# A helical minibinder against a Streptomyces TetR/AcrR regulator

The site on this Streptomyces TetR/AcrR family C-terminal domain-containing protein poses a mixed chemical problem. Its helices present aliphatic and aromatic side chains among hydroxyls and charges, so a binder must cover greasy surface without stranding polar groups. Our 70-residue starting design approaches it with two helices and a connecting loop.

Target sequence: MRYCGRLLQLLLWSSSLRTLRMGIAEAERVPEIASGYHEAVFEAPTARISAYVSQTWGMTPEEARDTAQAIVGRTVHPELVQALLGTRKPIAEHPDKTALATDVDLNRIAASVRQLLPGKPTHS

Starting binder: PSEETRRLMEAIFAVFDLVIDLYFKGEDEGEEEAESEDEEELNRRQLRAAMDLLDRLLDDYDEDRREEAR

Here is the predicted structure of the unmutated complex.
Amino acid sequence: MRYCGRLLQLLLWSSSLRTLRMGIAEAERVPEIASGYHEAVFEAPTARISAYVSQTWGMTPEEARDTAQAIVGRTVHPELVQALLGTRKPIAEHPDKTALATDVDLNRIAASVRQLLPGKPTHS
Amino acid sequence: PSEETRRLMEAIFAVFDLVIDLYFKGEDEGEEEAESEDEEELNRRQLRAAMDLLDRLLDDYDEDRREEAR
């Protein structure tokens, strides 16, 4: 959970947003520029979460990957899109790796993750 | 984009990758293995320096885009 919060905090940092906007603006002219951002910010977290979910809930690799992609998506949405469009203020300060900004809503992220995880412990 | 702008974009993404690595250091190591206070302090200084560098490179990129739009 704290990993997802730290991910969102980094993405809401003003310089992260400026970097993403640059990649989007240049994607047609220089497509290789944006692919590195996507890998570091989305693909690597997805793989990390996929491994954790697979081990903890015993999912198949395919189920774990699909679940991890959904978790990453719900972690960043809607805050990332709002910040990219300028309808949400970015975090201007360098992100603090030991404390989350108050703009990061861990309760929303946790609720979304709880809905995405299969098989709450069931007792017959 | 010009050669100067292209090199600047490549530098920005390279520094951004470094920021990612420094920001999530320790998370990949997972287990609460003992990190010395000296290692944590070095990581914070490196992270701050990388973030400062990224800010400067992005400012340069914005200036180059403005000049190309003239």

All structures and binding outcomes here are computed, not measured. Each variant is made from the incumbent, the best design so far, and compared with it.

## F24→W + Y61→I

Binder F24 packs against target Y3, R6, L7 and L10, while Y61 contacts target M22 and hydrogen-bonds to E26. Predicted affinity falls sharply, and no reliable pose emerges. The indole may be too bulky, or the tyrosine's hydrogen bond may be missed.

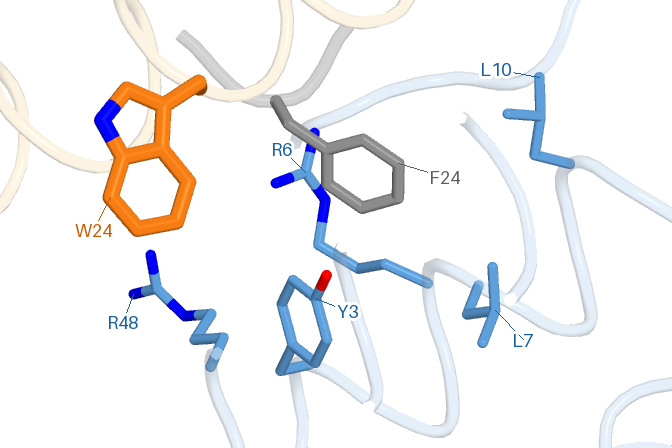
F24→W overlaid on the earlier pose near target Y3, R6, L7 and L10, with the old side chain gray, the new orange and the target blue. Dashes in these pictures mark polar contacts in a single prediction; some don't hold up in repeat predictions, and the text doesn't count them.

## E27→R + E32→D

In the binder's loop, E27 pairs with target R6 and R48 and touches Y3, whereas E32 has no stable partner. With these mutations, the target should be held about equally tightly. Neither new residue makes lasting contact, suggesting that those salt bridges contribute little net energy.

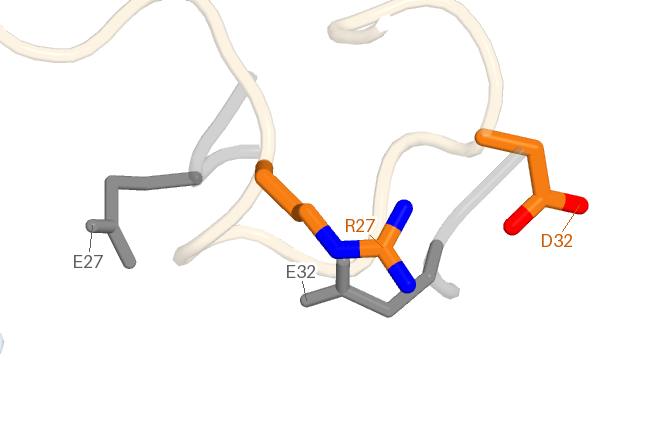
E27→R + E32→D, with the old binder overlaid on the new pose and no target residue near enough to draw.

## F24→M + E27→S

Both positions face target Y3 and R6. The pair seems to leave predicted affinity intact. Methionine keeps the phenylalanine's partners and serine hydrogen-bonds to target R6, so a flexible hydrophobe can apparently replace the ring.

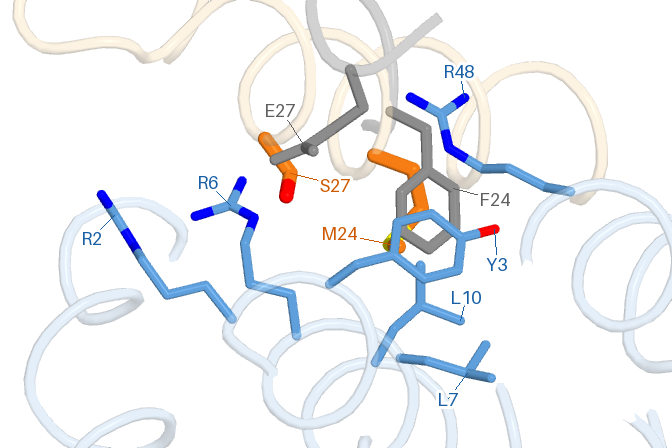
F24→M + E27→S near target Y3, R6, L7, L10 and R48.

## R6→K + D55→L

Binder R6 forms a salt bridge with target E32, and D55 hydrogen-bonds to target S15 and H94. Computed affinity is maintained. Lysine only grazes target V30 and E32, while leucine rests on S15, so the original polar links look dispensable here.

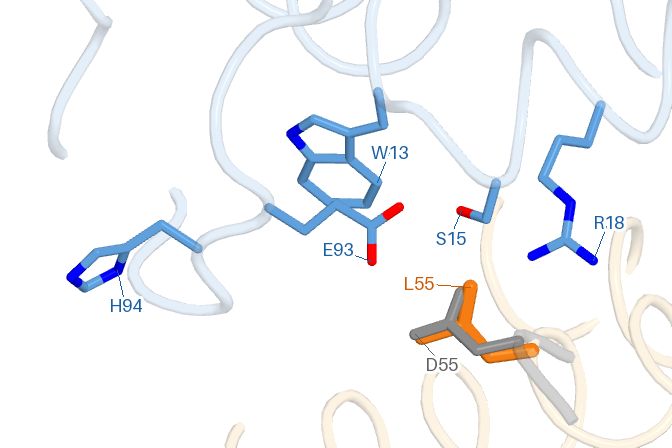
D55→L near target W13, S15 and H94.

## V19→S + E27→D

Binder V19 brushes target L10 and W13, and E27 bridges to target R6 and R48. The model expects a much weaker hold and finds no dependable pose. Since position 27 has tolerated larger changes, I suspect the serine, which may undermine the first helix's hydrophobic packing.

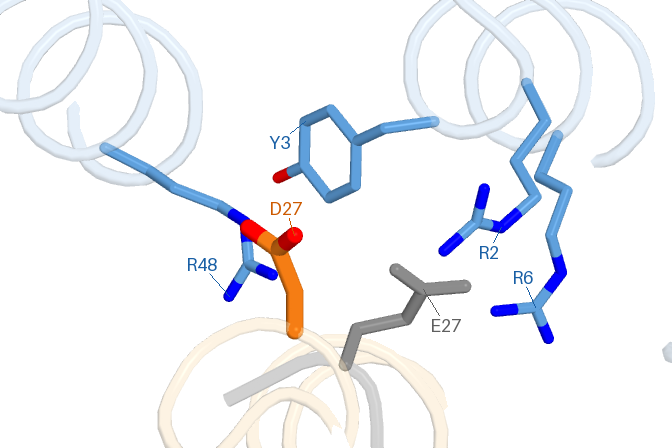
E27→D overlaid on the earlier pose near target R2, Y3, R6 and R48.

## E27→G + M51→A

Alongside the loop glutamate, this mutates M51, which lies against target W13, H94 and P95 from the second helix. Predicted affinity appears unchanged. Glycine hydrogen-bonds through its backbone to target R6 and alanine still reaches W13 and H94, so neither long side chain seems essential.

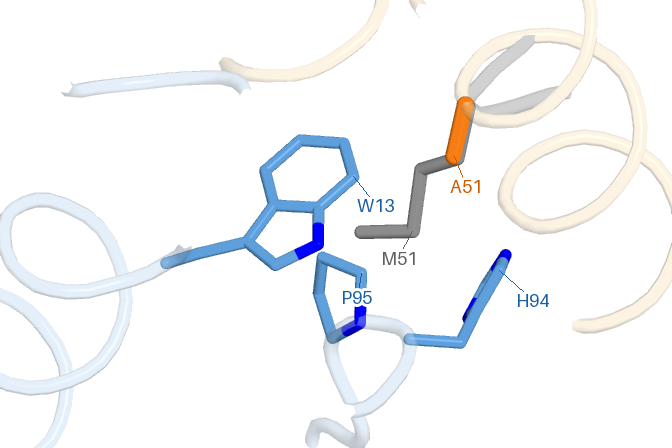
M51→A near target W13, H94 and P95.

## M9→I + I12→T + D55→E

Binder M9 covers target M22, E26 and I33, I12 also meets M22, and D55 bonds to target S15 and H94. Modelled affinity drops steeply, leaving no trustworthy pose. Threonine may be too polar beside target M22, but the mutations cannot be separated.

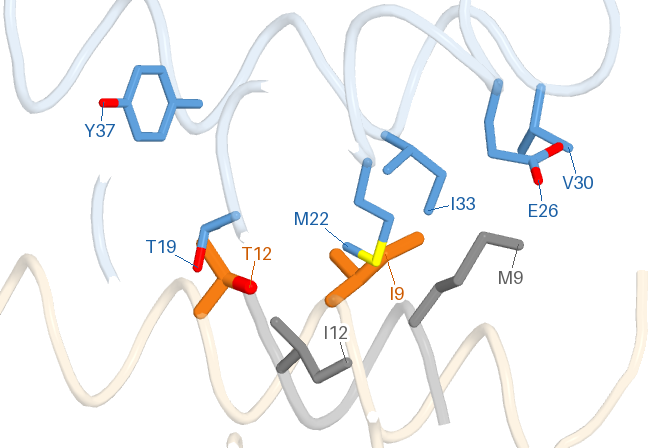
M9→I + I12→T overlaid on the earlier pose near target M22, E26 and I33.

## F16→Y + L58→H

Binder F16 sits among target S16, T19, Y37 and V41, while L58 leans on target S15 and R18. The predicted hold stays about as tight. Tyrosine adds a hydrogen bond to target S16 and histidine bonds to T19, perhaps just repaying the cost of desolvating them.

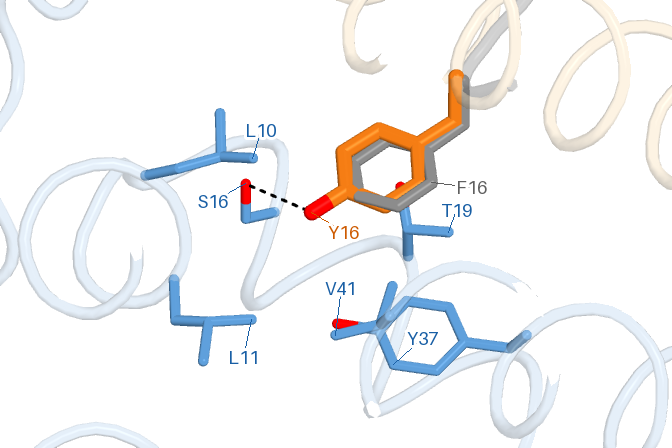
F16→Y near target S16, T19, Y37 and V41.

## M9→I + F13→H

Binder M9 touches target M22, E26 and I33, and one turn along, F13 touches target T19, M22, I33 and Y37. The pair enhances predicted affinity and gives a new incumbent. Isoleucine keeps the methionine's partners, while histidine lies against target G36 and Y37. A smaller, more polar ring may fit better there, although neither mutation is isolated.

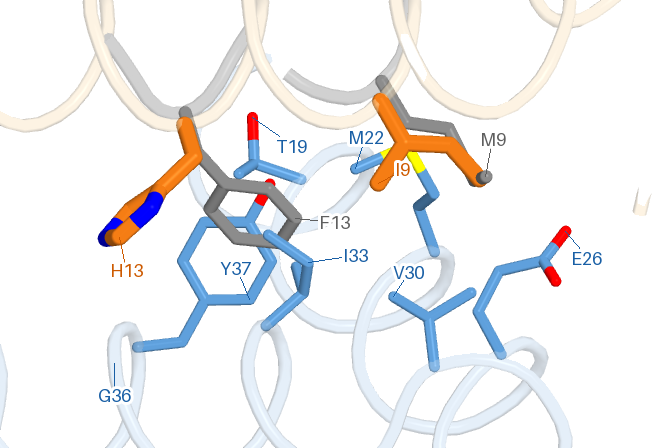
M9→I + F13→H near target M22, E26, I33, G36 and Y37.

## D17→M + K25→R + D52→E

Binder D17 grazes target A40, the K25 backbone bonds to target K97, and D52 skims target H94. Computed affinity increases, and all three mutations are carried forward. Methionine packs against target Y37 and A40, while the other two keep their predecessors' contacts. Replacing a carboxylate beside nonpolar surface is the likeliest, though unproven, explanation.

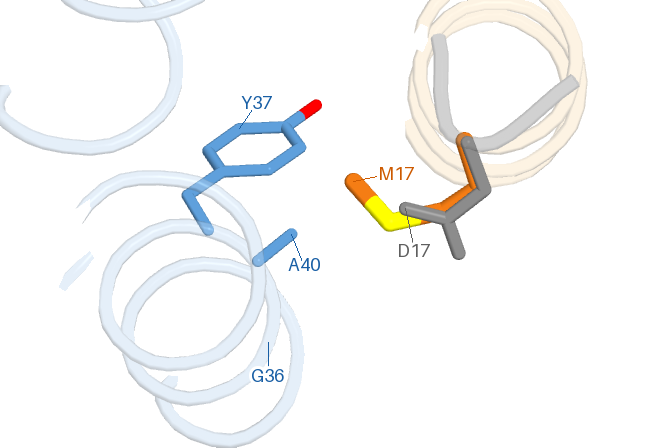
D17→M near target G36, Y37 and A40.

## E10→Y + R44→E

Neither binder E10 nor R44 has a persistent target partner. With both mutated, the target is expected to be held more weakly. Yet tyrosine packs against target V30, E32 and I33 and hydrogen-bonds to E32, while E44 remains unengaged. These contacts do not explain the loss.

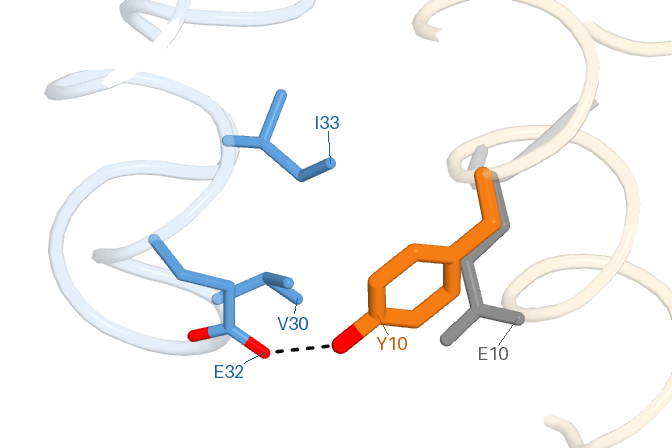
E10→Y near target V30, E32 and I33.

## E10→Y + E27→D

Binder E10 is unpartnered, and the incumbent's E27 pairs only with target R6. This combination diminishes predicted affinity. Tyrosine makes the same contacts as before, and aspartate reaches target R6 and R48. As the shared mutation, E10→Y is the suspect, perhaps because glutamate stabilizes the binder's helix.

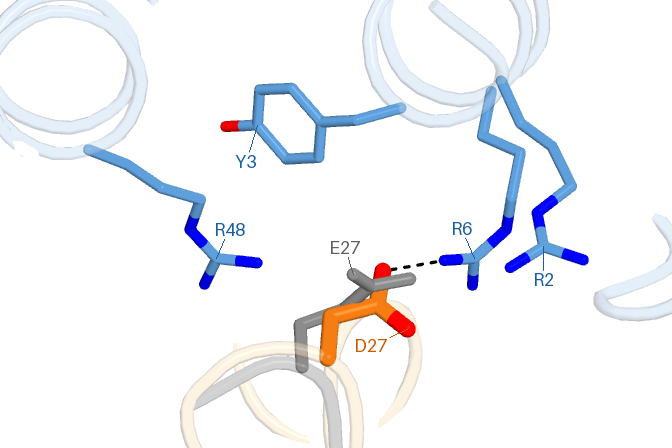
E27→D near target R2, Y3, R6 and R48.

## P1→K + L54→F + D59→Y

Binder P1 rests on target R29, L54 on target W13 and S15, and D59 pairs with target R18. Modelled affinity decreases greatly. Lysine disengages, tyrosine loses the salt bridge, and phenylalanine extends to target T19. Binder H13 and M17 leave target Y37, suggesting that added bulk disturbs the first helix's seating.

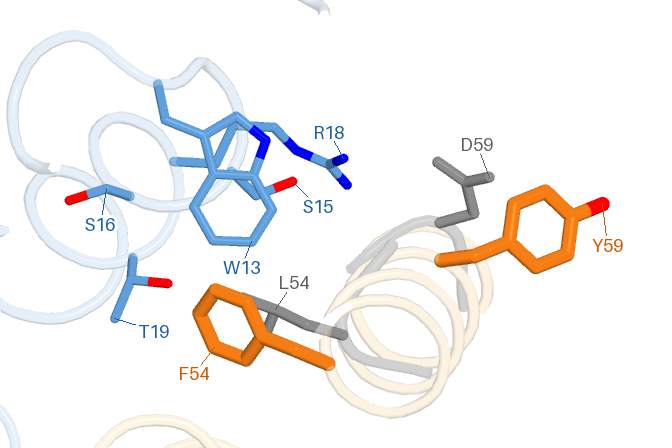
L54→F + D59→Y near target W13, S15, R18 and T19.

## R6→K + L22→F + F24→L

Binder R6 now only skims target R29, V30 and E32, L22 grazes target K97, and F24 occupies the patch around target L7 and L10. The predicted hold is far weaker. Lysine still grazes target E32, F22 finds no partner, and leucine loses target L10. It may lack the reach that methionine had.

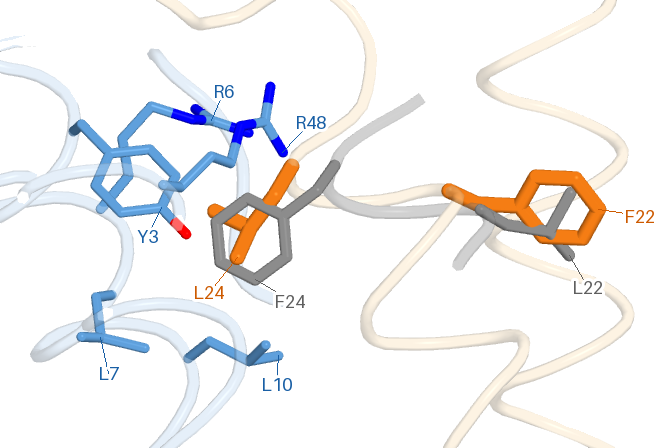
L22→F + F24→L near target Y3, R6, L7 and L10.

## R25→Y + L58→N

The binder's R25 backbone bonds to target K97, and L58 packs against target S15 and R18. These mutations cut predicted affinity severely. Tyrosine engages target R48, asparagine hydrogen-bonds to S15 and T19, and the pose shifts, pulling binder I9 off target M22 and E26. The new polar contacts apparently cannot offset the displaced packing.

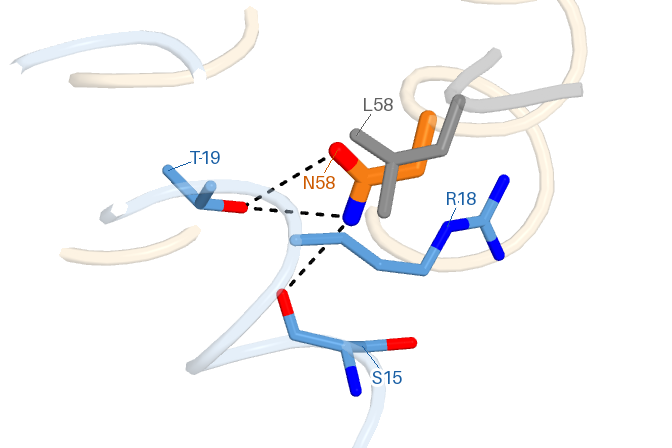
L58→N near target S15, R18 and T19.

## I9→F + I20→M + D55→L

Binder I9 covers target M22, E26 and I33, I20 brushes target L10 and A40, and D55 bonds to target S15 and H94. Computed affinity falls a long way. F9 adds target V30, M20 packs against L10 and L55 against S15, but binder H13 loses target I33 and M17 loses Y37. Since D55→L was tolerated earlier, crowding along the first helix seems the likelier cause.

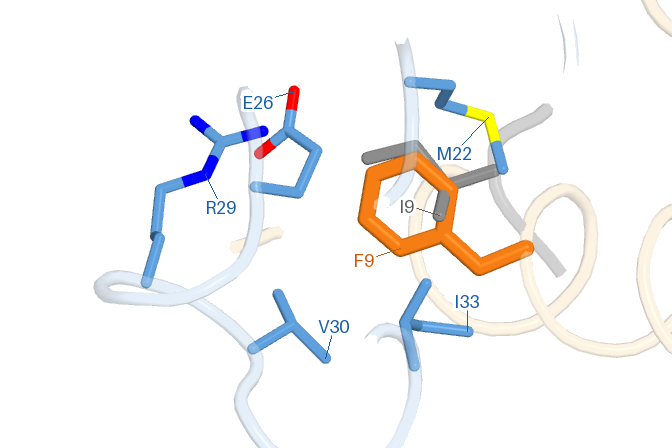
I9→F near target M22, E26, V30 and I33.

## L22→Q + D59→S

Binder L22 lightly touches target K97, and D59 pairs with target R18. Should these mutations be adopted, the target is predicted to be held more weakly. Q22 makes a backbone hydrogen bond to target K97, but serine scarcely reaches R18. Both variants removing D59 fare worse, which suggests its salt bridge matters.

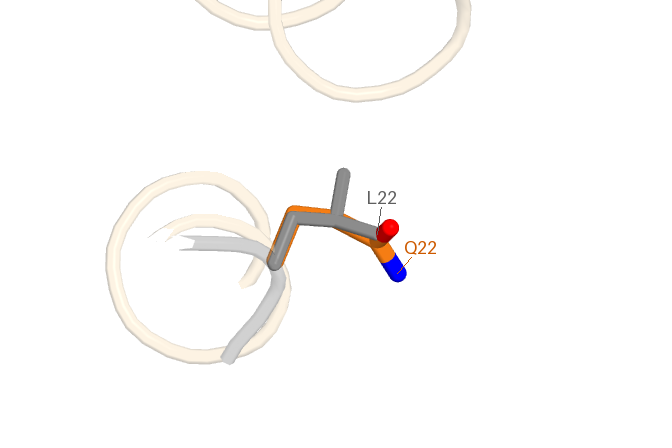
L22→Q, with no target residue near enough to draw.

## P1→M + E27→D

Binder P1 contacts target R29, and E27 pairs with target R6. The combination enhances predicted affinity and becomes the incumbent. Methionine spans target R29 and V30, while aspartate retains the salt bridge. Extra nonpolar contact at the terminus is a plausible cause, though unconfirmed. The result also makes E27→D an unlikely sole cause of the earlier losses.

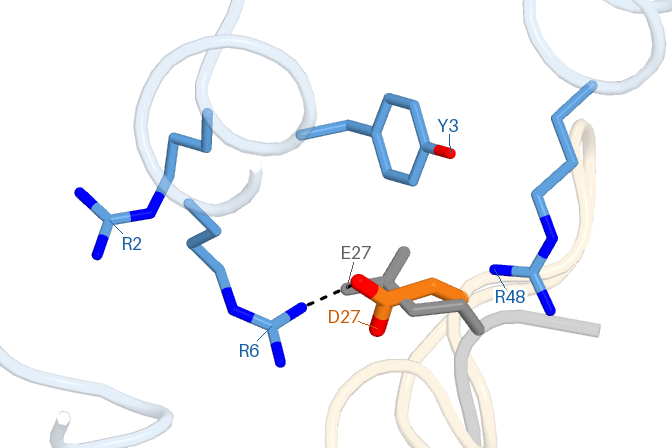
E27→D near target R2, Y3, R6 and R48.

## What the target wants

The best design carries P1→M + M9→I + F13→H + D17→M + K25→R + E27→D + D52→E. It has a confidently modelled interface and is predicted to bind far better than the start.

Final binder: MSEETRRLIEAIHAVFMLVIDLYFRGDDEGEEEAESEDEEELNRRQLRAAMELLDRLLDDYDEDRREEAR

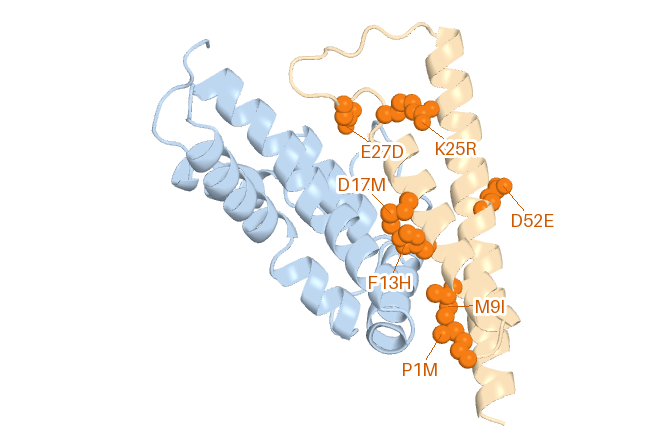
The final complex, with the target pale blue, the binder pale orange and side chains differing from the start as orange spheres.

The predictions favor a well-seated, largely hydrophobic first helix. That means medium aliphatic residues at binder positions 9 and 12 against target M22, and histidine at 13, an aromatic at 16 and methionine at 17 around target Y37. Binder Y23, never mutated, hydrogen-bonds to target R6 and Q9. Position 24 accepts phenylalanine or methionine against target L7 and L10, and methionine at 1 suits target R29 and V30.

On the second helix, the models favor leucine at 54 against target W13, leucine or histidine at 58, and aspartate at 59, which joins binder D62 in pairing with target R18. Positions 27, 51 and 55 appear more permissive.

The changes to avoid, all inferred from combined mutations, are larger rings at binder positions 9, 24 and 54, small polar residues at 12 and 19, tyrosine at 10, and loss of the acid at 59. Added contacts alone do not raise predicted affinity, particularly when they loosen the first helix from target M22, I33 or Y37.